# Recognition of farnesyl diphosphate synthase by a minibinder

The target was farnesyl diphosphate synthase from Aerococcaceae.

Target sequence: MKALNTNKLRVRFEEALDQYVKQSATDIELLKPMLYSLKGGGKRVRPLLLLSVLRLNQHKSVELGLSTAIALEYIHTYSLIHDDLPAMDNDDLRRGQPTSHIQFDEATAILTGDALLTDAFGVIAEDKNLRPKVRVKLLQALSRAAGSVGMVAGQLKDIQAEEQVISLDQLQEIHALKTGCLFNFAVEAGAVIAGLEAEKAHFKGFSDAFGIAYQIHNDLMDVQASEVETGKQTGQDAVLQKATYPSILGLEESYQALDEQMNLAEASLKQLTQRTGRPYMELMQFMEYLDVVR

Starting binder sequence: SKKKYNKLLYLYMALFRKFRRILKKLKDPKLRKEMKEIIEQLKEEFEEALEKGSDPPPVDYKISDPKVQKEIQKTIKEVMKGYDNW

Folding the sequences together gives this model.
């Protein structure tokens, strides 16, 4: 019987997120836009990765990961709110719904992102079910993943590369920071809570491969999918304002690159399974969703 | 038994992924249907074996196109190397 049931994890995460946000002492005028963005229909990939790593350890409760998963989703959500702003990507729709600054206003969207960013660290710091040493490790890791040496640095590089022809190496650096750092944090945090830091190189091998595969998948979806399916206008990347895997490598070579990442993820998970004796091969379920495009 | 379970899990997950890659390359609707049936058979047999802690089921899947049959056989051989050398 498989140890990992991502549907059950998602249900538990949604319950925990809703409960935590609604029980906070947050002013109602800020709570409304926070909930609007947090409940905008995301797939919860980052929380699910974290909770799955912890679940597959089988010695510690998934409950120990919930606050960190919420904090991670706060960070992810803040980044989306700010990325959509007129000064940034200037998007009016996300997941088929008005972006925060359209639904409310720019000032409210800015402050909502600020609150989610700031509160994320409080969510971890206040979790008394985690030992203080573990909380400090998680706070440090989240700050590095989201901050000036991680996601924010990647977002700045992405903006600066707009309307330029860039190499594959440059594209990979941007994605490793902008998108990859939070996936790395998700898997790292699950491992830290599980007491598996000795295996961090293999966990990182998996999360790196997943992050690259995720980005290749999204680029391929944009080429082949309608606006309704992605929540963005069809062909937005094809206007050539953004460098993508297909635009640099070509379509067939992009599928080959995706398969290479599948092989690297499988190899890392094989090592984790052998070294821990735990069924970490089940994380290939996350890779499988990235292969279902056709 | 953890080792036996984990070896079987590796074999299943590796075969499942690679068979889905074969399916993605197929354009003939008849062959795609046959390959989907093979993948479903693989899933059912290996999930039962994982649940019961039994030995791997036979990996002798058949498809009507000789070229695709060769690719399936090559895939099984490659994955079985990793399983045998666990």
């Amino acid at each position: 019987m498989k140890a990992l049931n991502t549907n059950k994890l998602r249900v538990r995460f949604e319950e925990a997120l809703d409960q935590y946000v609604k029980q906070s002492a947050t002013d109602i005028e800020l709570l409304k836009p926070m909930l609007y963005s947090l409940k905008g229909g995301g797939k919860r990939v980052r929380p699910l990765l974290l909770l799955s790593v912890l679940r597959l350890n089988q010695h510690k409760s998934v409950e120990l990961g919930l606050s960190t998963a919420i904090a991670l989703e706060y960070i992810h959500t803040y980044s989306l709110i700010h990325d959509d702003l007129p000064a940034m990507d200037n998007d009016d729709l996300r997941r088929g719904q008005p972006t925060s600054h359209i639904q409310f206003d720019e000032a409210t969207a800015i402050l909502t992102g600020d609150a989610l960013l700031t509160d994320a660290f409080g969510v971890i710091a206040e979790d008394k079910n985690l030992r203080p040493k573990v909380r400090v490790k998680l706070l440090q890791a989240l700050s590095r993943a989201a901050g000036s040496v991680g996601m924010v640095a990647g977002q700045l590089k992405d903006i600066q590369a707009e309307e330029q022809v860039i190499s594959l190496d440059q594209l990979q650096e941007i994605h490793a920071l902008k998108t990859g750092c939070l996936f790395n944090f998700a898997v790292e945090a699950g491992a830290v809570i599980a007491g598996l830091e000795a295996e961090k190189a293999h966990f990182k091998g998996f999360s790196d491969a997943f992050g690259i595969a995720y980005q290749i998948h999204n680029d391929l979806m944009d080429v082949q999918a309608s606006e309704v399916e992605t929540g963005k206008q069809t062909g937005q990347d094809a206007v050539l304002q953004k460098a993508t895997y297909p635009s640099i490598l070509g379509l067939e070579e992009s599928y080959q690159a995706l398969d290479e990442q599948m092989n690297l993820a499988e190899a890392s998970l094989k090592q984790l399974t052998q070294r821990t004796g735990r069924p970490y091969m089940e994380l290939m379920q996350f890779m499988e969703y990235l292969d279902v495009v056709r | 038994s953890k080792k036996k379970y984990n070896k079987l899990l590796y074999l299943y997950m590796a075969l499942f992924r690679k068979f889905r890659r074969i399916l993605k390359k197929l354009k003939d609707p008849k062959l795609r249907k046959e390959m989907k049936e093979i993948i479903e058979q693989l899933k059912e047999e290996f999930e039962e074996a994982l649940e019961k802690g039994s030995d791997p089921p036979p990996v002798d899947y058949k498809i009507s196109d000789p070229k695709v049959q060769k690719e399936i056989q090559k895939t099984i051989k490659e994955v079985m190397k990793g399983y045998d050398n666990w």

All structures were generated by modelling, and the effects on binding were predicted from them rather than measured.

## The face of the binder's first helix

The predicted effect of Arg20Glu on target engagement was a large reduction relative to the parent sequence, here the starting binder. Binder Arg20 had only grazed target Asp291, and the mutant could not be placed reliably on the target. So slight a contact hardly explained the loss, but a carboxylate near Asp291 may have introduced repulsion. Arginine was retained.

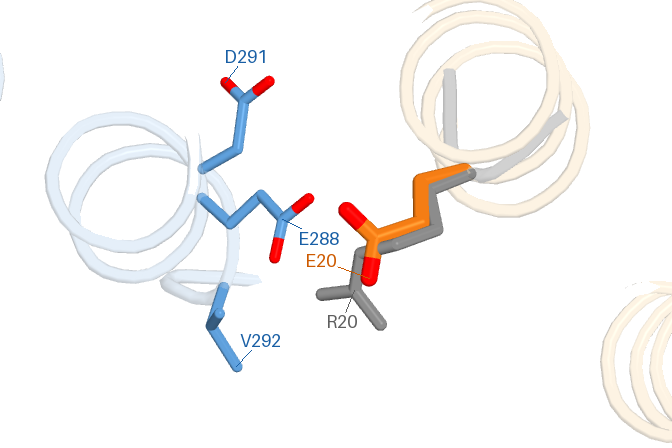
Arg20Glu laid onto the parent pose near target Glu288, Asp291 and Val292, with the old side chain in gray, the new one in orange and target residues in blue. Only one of the repeated predictions is pictured each time, with dashes for its possible hydrogen bonds; only those that persist from model to model count as bonds in the text.

The modelled affinity of the Leu9Ala mutant came out far behind that of the parent sequence. Binder Leu9 had rested against target Pro279, Met281 and Glu282, whereas alanine gave no dependable binding arrangement. A methyl group was probably too small to cover this largely nonpolar patch, and leucine stayed.

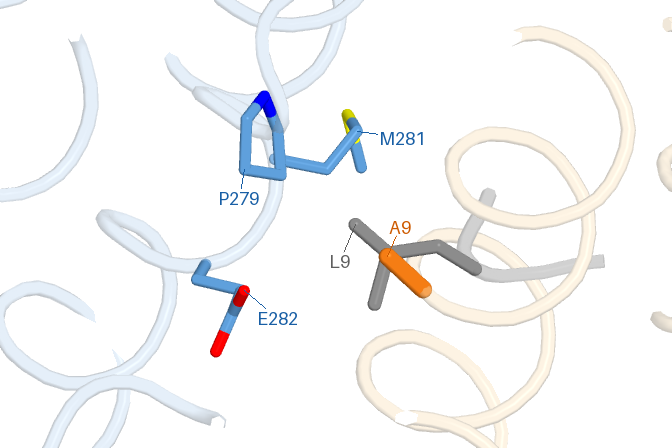
Leu9Ala beside target Pro279, Met281 and Glu282.

The Arg21Leu mutant was dropped, with much weaker binding expected. Binder Arg21 had formed salt bridges to target Asp259 and Asp291. Leucine could pair with neither carboxylate, which may explain why the mutant's position on the target was uncertain.

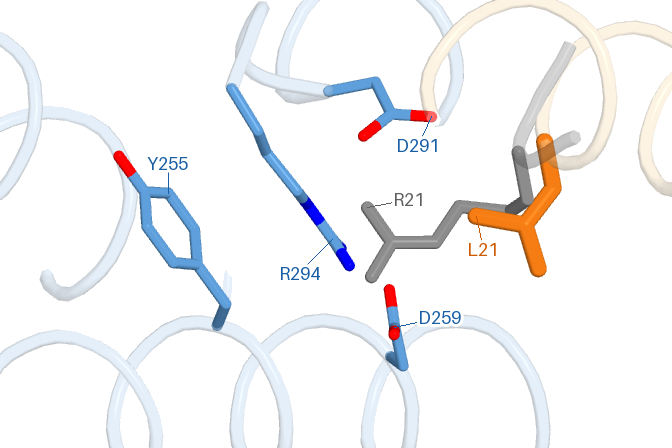
Arg21Leu with target Tyr255, Asp259, Asp291 and Arg294.

The Tyr10Lys mutant was predicted to bind the target far worse. Binder Tyr10 had lain against target Lys270 and Met281, and no convincing complex emerged with lysine. The mutation removed a broad aromatic surface and put a positive charge near Lys270, either of which could have hurt. The parent sequence stood.

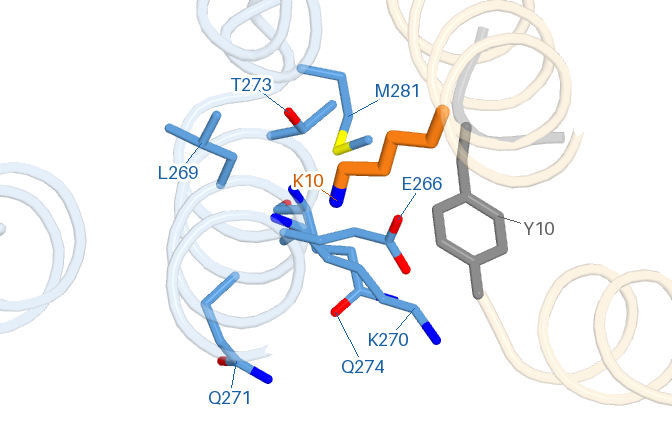
Tyr10Lys overlaid on the parent pose, with target residues including Lys270, Thr273 and Met281.

## The edges of the interface

The computed effect of Lys24Leu was improved engagement, and this mutant became the parent sequence. Binder Lys24 had leaned on target Asp291, forming a salt bridge and a hydrogen bond to its backbone. Leucine exchanged these for packing against target Val292 and Val293. Covering the valines plausibly repaid more than an ion pair that had to compete with water.

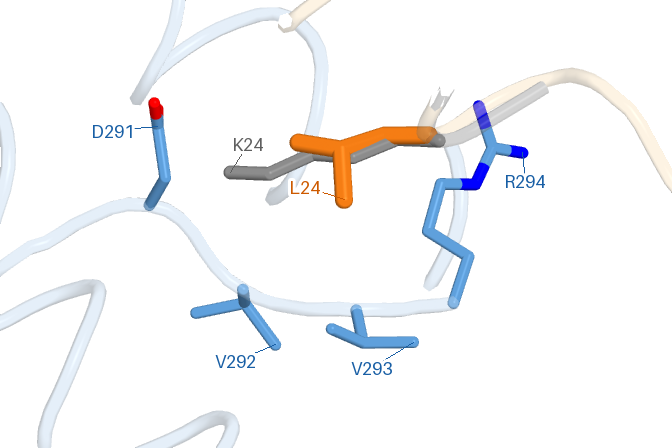
Lys24Leu beside target Asp291, Val292, Val293 and Arg294.

In predicted affinity, the Lys25Arg mutant came out about even with the parent sequence. Binder Lys25 had made no persistent target contact, and arginine only brushed target Asp259 and Arg294. Salt bridges appeared elsewhere, from binder Lys18 to target Glu266 and from binder Arg20 to target Asp291, but brought no evident benefit. The mutation was not carried forward.

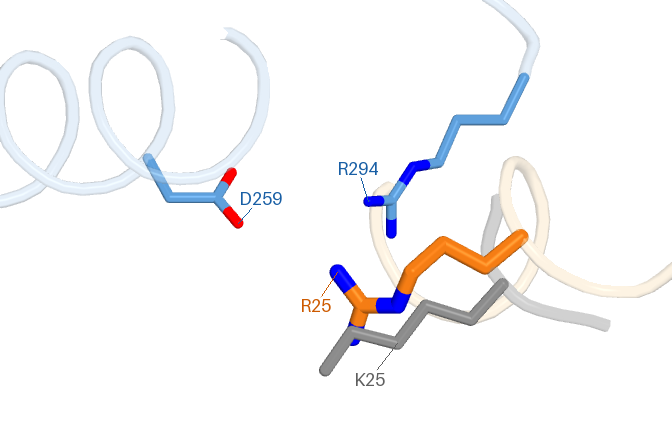
Lys25Arg with target Asp259 and Arg294.

The Trp86Phe mutant was set aside, its modelled binding being weaker. Binder Trp86, in the terminal loop, had nestled against target Lys270, Thr273 and Gln274, with its backbone hydrogen-bonded to Gln274. Phenylalanine kept the same neighbours but lost the hydrogen bond. That loss, or the smaller ring, apparently outweighed a salt bridge gained between binder Arg20 and target Asp291.

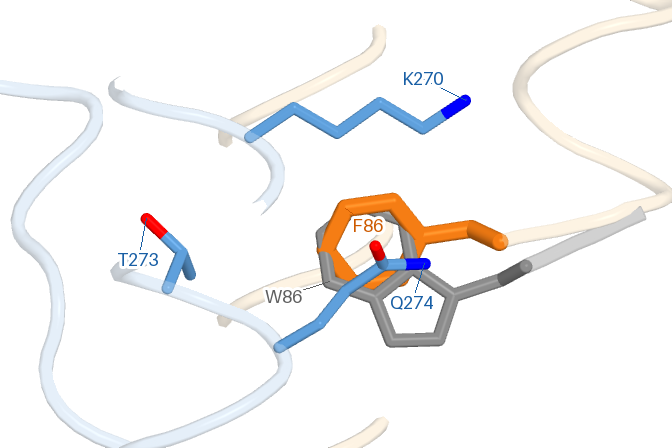
Trp86Phe against target Lys270, Thr273 and Gln274.

## The acidic patch around target Glu266

The Lys18Arg mutant was predicted to bind the target better and became the parent sequence. On the binder's first helix, Lys18 had scarcely reached target Asn263 and Glu266, whereas arginine formed a salt bridge with Glu266. Its longer reach and broad guanidinium group probably made the carboxylate easier to engage.

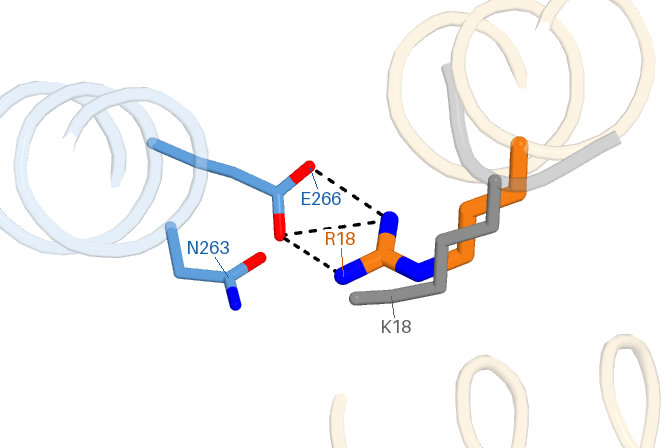
Lys18Arg near target Asn263 and Glu266.

The effect of Arg17Ser on modelled engagement was an improvement, and the mutation was carried forward. Binder Arg17 had made salt bridges to target Asp259 and Glu266, packed against Met262 and hydrogen-bonded to Asn263. Serine merely skimmed target Met262 and Met284, so its own contacts did not explain the gain. The binder shifted, however, bringing its Met13 and Phe16 onto target Gln285 and its Arg21 onto target Leu258. A small side chain may have let the whole helix settle more favorably.

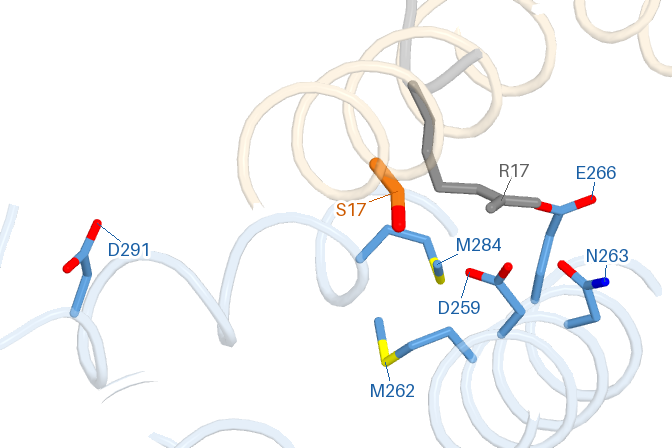
Arg17Ser among target Asp259, Met262, Asn263, Glu266, Met284 and Asp291.

## The surface from target Met281 to Tyr255

The computed affinity of the double mutant Leu9Phe and Lys25Leu fell far behind that of the parent sequence, and neither mutation was kept. Binder Leu9 had fitted against target Pro279, Met281 and Glu282, while binder Lys25 by now rested on target Tyr255. The mutant had no well-defined placement. Phenylalanine may have crowded the site that leucine filled, but the two mutations could not be judged separately.

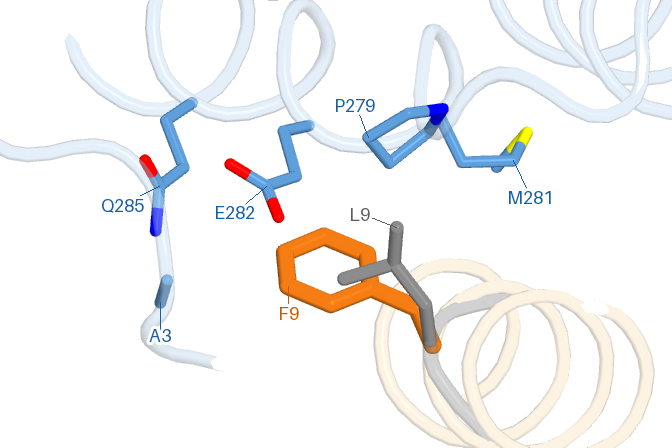
Leu9Phe with target Ala3, Pro279, Met281, Glu282 and Gln285.

Lys25Arg, made again on the current parent sequence, brought no clear gain or loss in predicted binding. Arginine preserved the packing against target Tyr255 and added a salt bridge to target Asp259, while binder Arg21 gained a hydrogen bond to target Asn263. These polar contacts may only have repaid the cost of shedding water. Lysine remained.

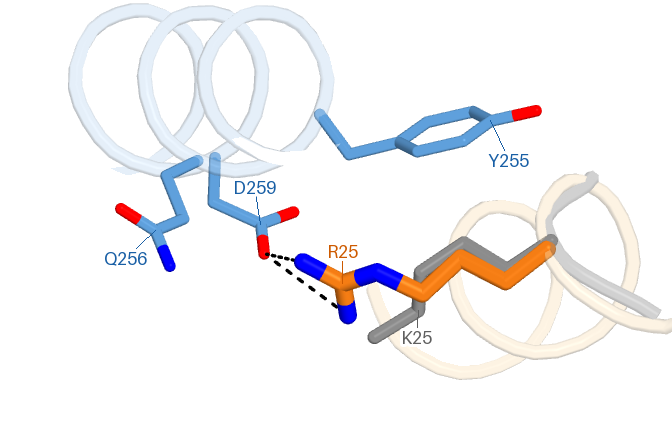
Lys25Arg beside target Tyr255, Gln256 and Asp259.

The Tyr10Gln mutant was expected to bind the target much worse and was discarded. Binder Tyr10 had still covered target Lys270 and Met281, and glutamine left the complex poorly defined. Since a neutral replacement had now fared badly as well as a charged one, loss of the aromatic side chain was the likelier common cause.

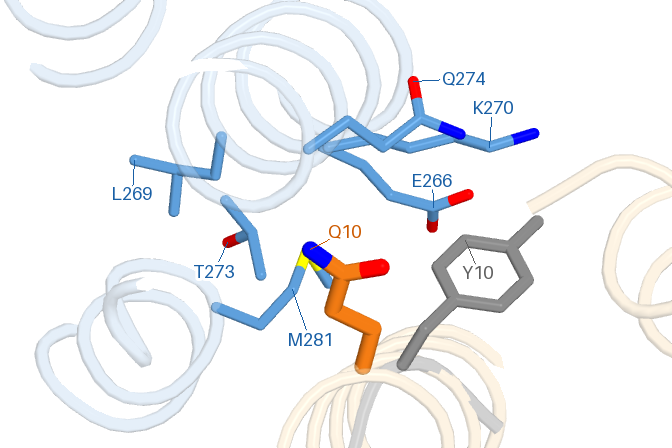
Tyr10Gln superimposed on the parent pose, with target residues including Leu269, Lys270 and Met281.

The joint effect of Asn6Leu and Met13Tyr was improved engagement in the predictions, and both entered the parent sequence. Binder Asn6 had touched target Thr273 and hydrogen-bonded to the backbone of Gly277; leucine gave up that bond and lay across Thr273, Gly277 and Pro279. Binder Tyr13 kept methionine's contacts with target Met281, Glu282, Met284 and Gln285, and added a hydrogen bond to Gln285. Wider nonpolar coverage and the new bond were both plausible contributors, but neither mutation was tested alone.

Elsewhere, binder Lys2 and Arg21 gained hydrogen bonds to the backbones of target Gly277 and Asp259, respectively, and binder Ala14 met target Glu266. Binder Phe16, Arg21 and Lys25 lost their respective packing against target Gln285, Leu258 and Tyr255.

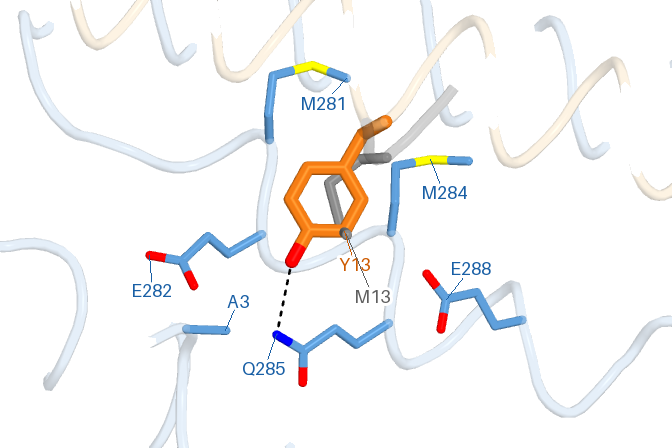
Met13Tyr with target Ala3, Met281, Glu282, Met284, Gln285 and Glu288.

For the double mutant Arg18Asn and Arg21Glu, modelled affinity came out far behind that of the parent sequence, which was retained. Both binder arginines had formed salt bridges with target Glu266, and Arg21 had also engaged target Asp259, Met262 and Asn263. No trustworthy complex was obtained. Removing two positive charges and adding a negative one probably spoiled the match to this acidic surface, although each mutation's share was unknown.

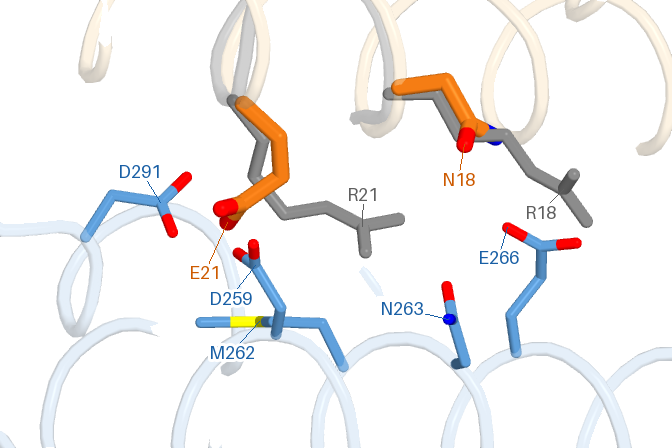
Arg18Asn and Arg21Glu laid onto the parent pose near target Asp259, Met262, Asn263, Glu266 and Asp291.

## The interface as a whole

The best design of the series carried Asn6Leu, Met13Tyr, Arg17Ser, Lys18Arg and Lys24Leu. It was predicted to bind far better than the starting binder, and its interface was modelled with confidence.

Final binder sequence: SKKKYLKLLYLYYALFSRFRRILLKLKDPKLRKEMKEIIEQLKEEFEEALEKGSDPPPVDYKISDPKVQKEIQKTIKEVMKGYDNW

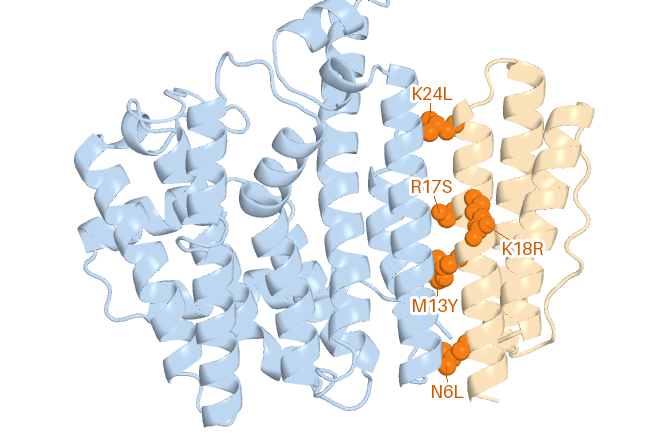
The final complex, with the target in pale blue, the binder in pale orange and side chains that differ from the start as orange spheres.

The predictions favored a helix that laid nonpolar and aromatic side chains over the target surface around Pro279 and Met281: leucine at binder position 9, tyrosine at 10 and, as a pair, leucine at 6 with tyrosine at 13. At the edges, they preferred binder Leu24 against target Val292 and Val293, and binder Trp86 against target Lys270, Thr273 and Gln274. Facing the target's acidic Asp259, Glu266 and Asp291, they favored arginines at binder positions 18, 20 and 21, with a small serine at 17. Position 25 accepted lysine or arginine about equally.

The predictions disfavored shrinking binder Leu9 or Trp86, removing the ring of Tyr10, putting leucine in place of Arg21, and presenting glutamate to the acidic surface. Salt bridges alone were a poor guide, since at positions 17 and 24 the predictions preferred side chains that gave them up while new packing formed.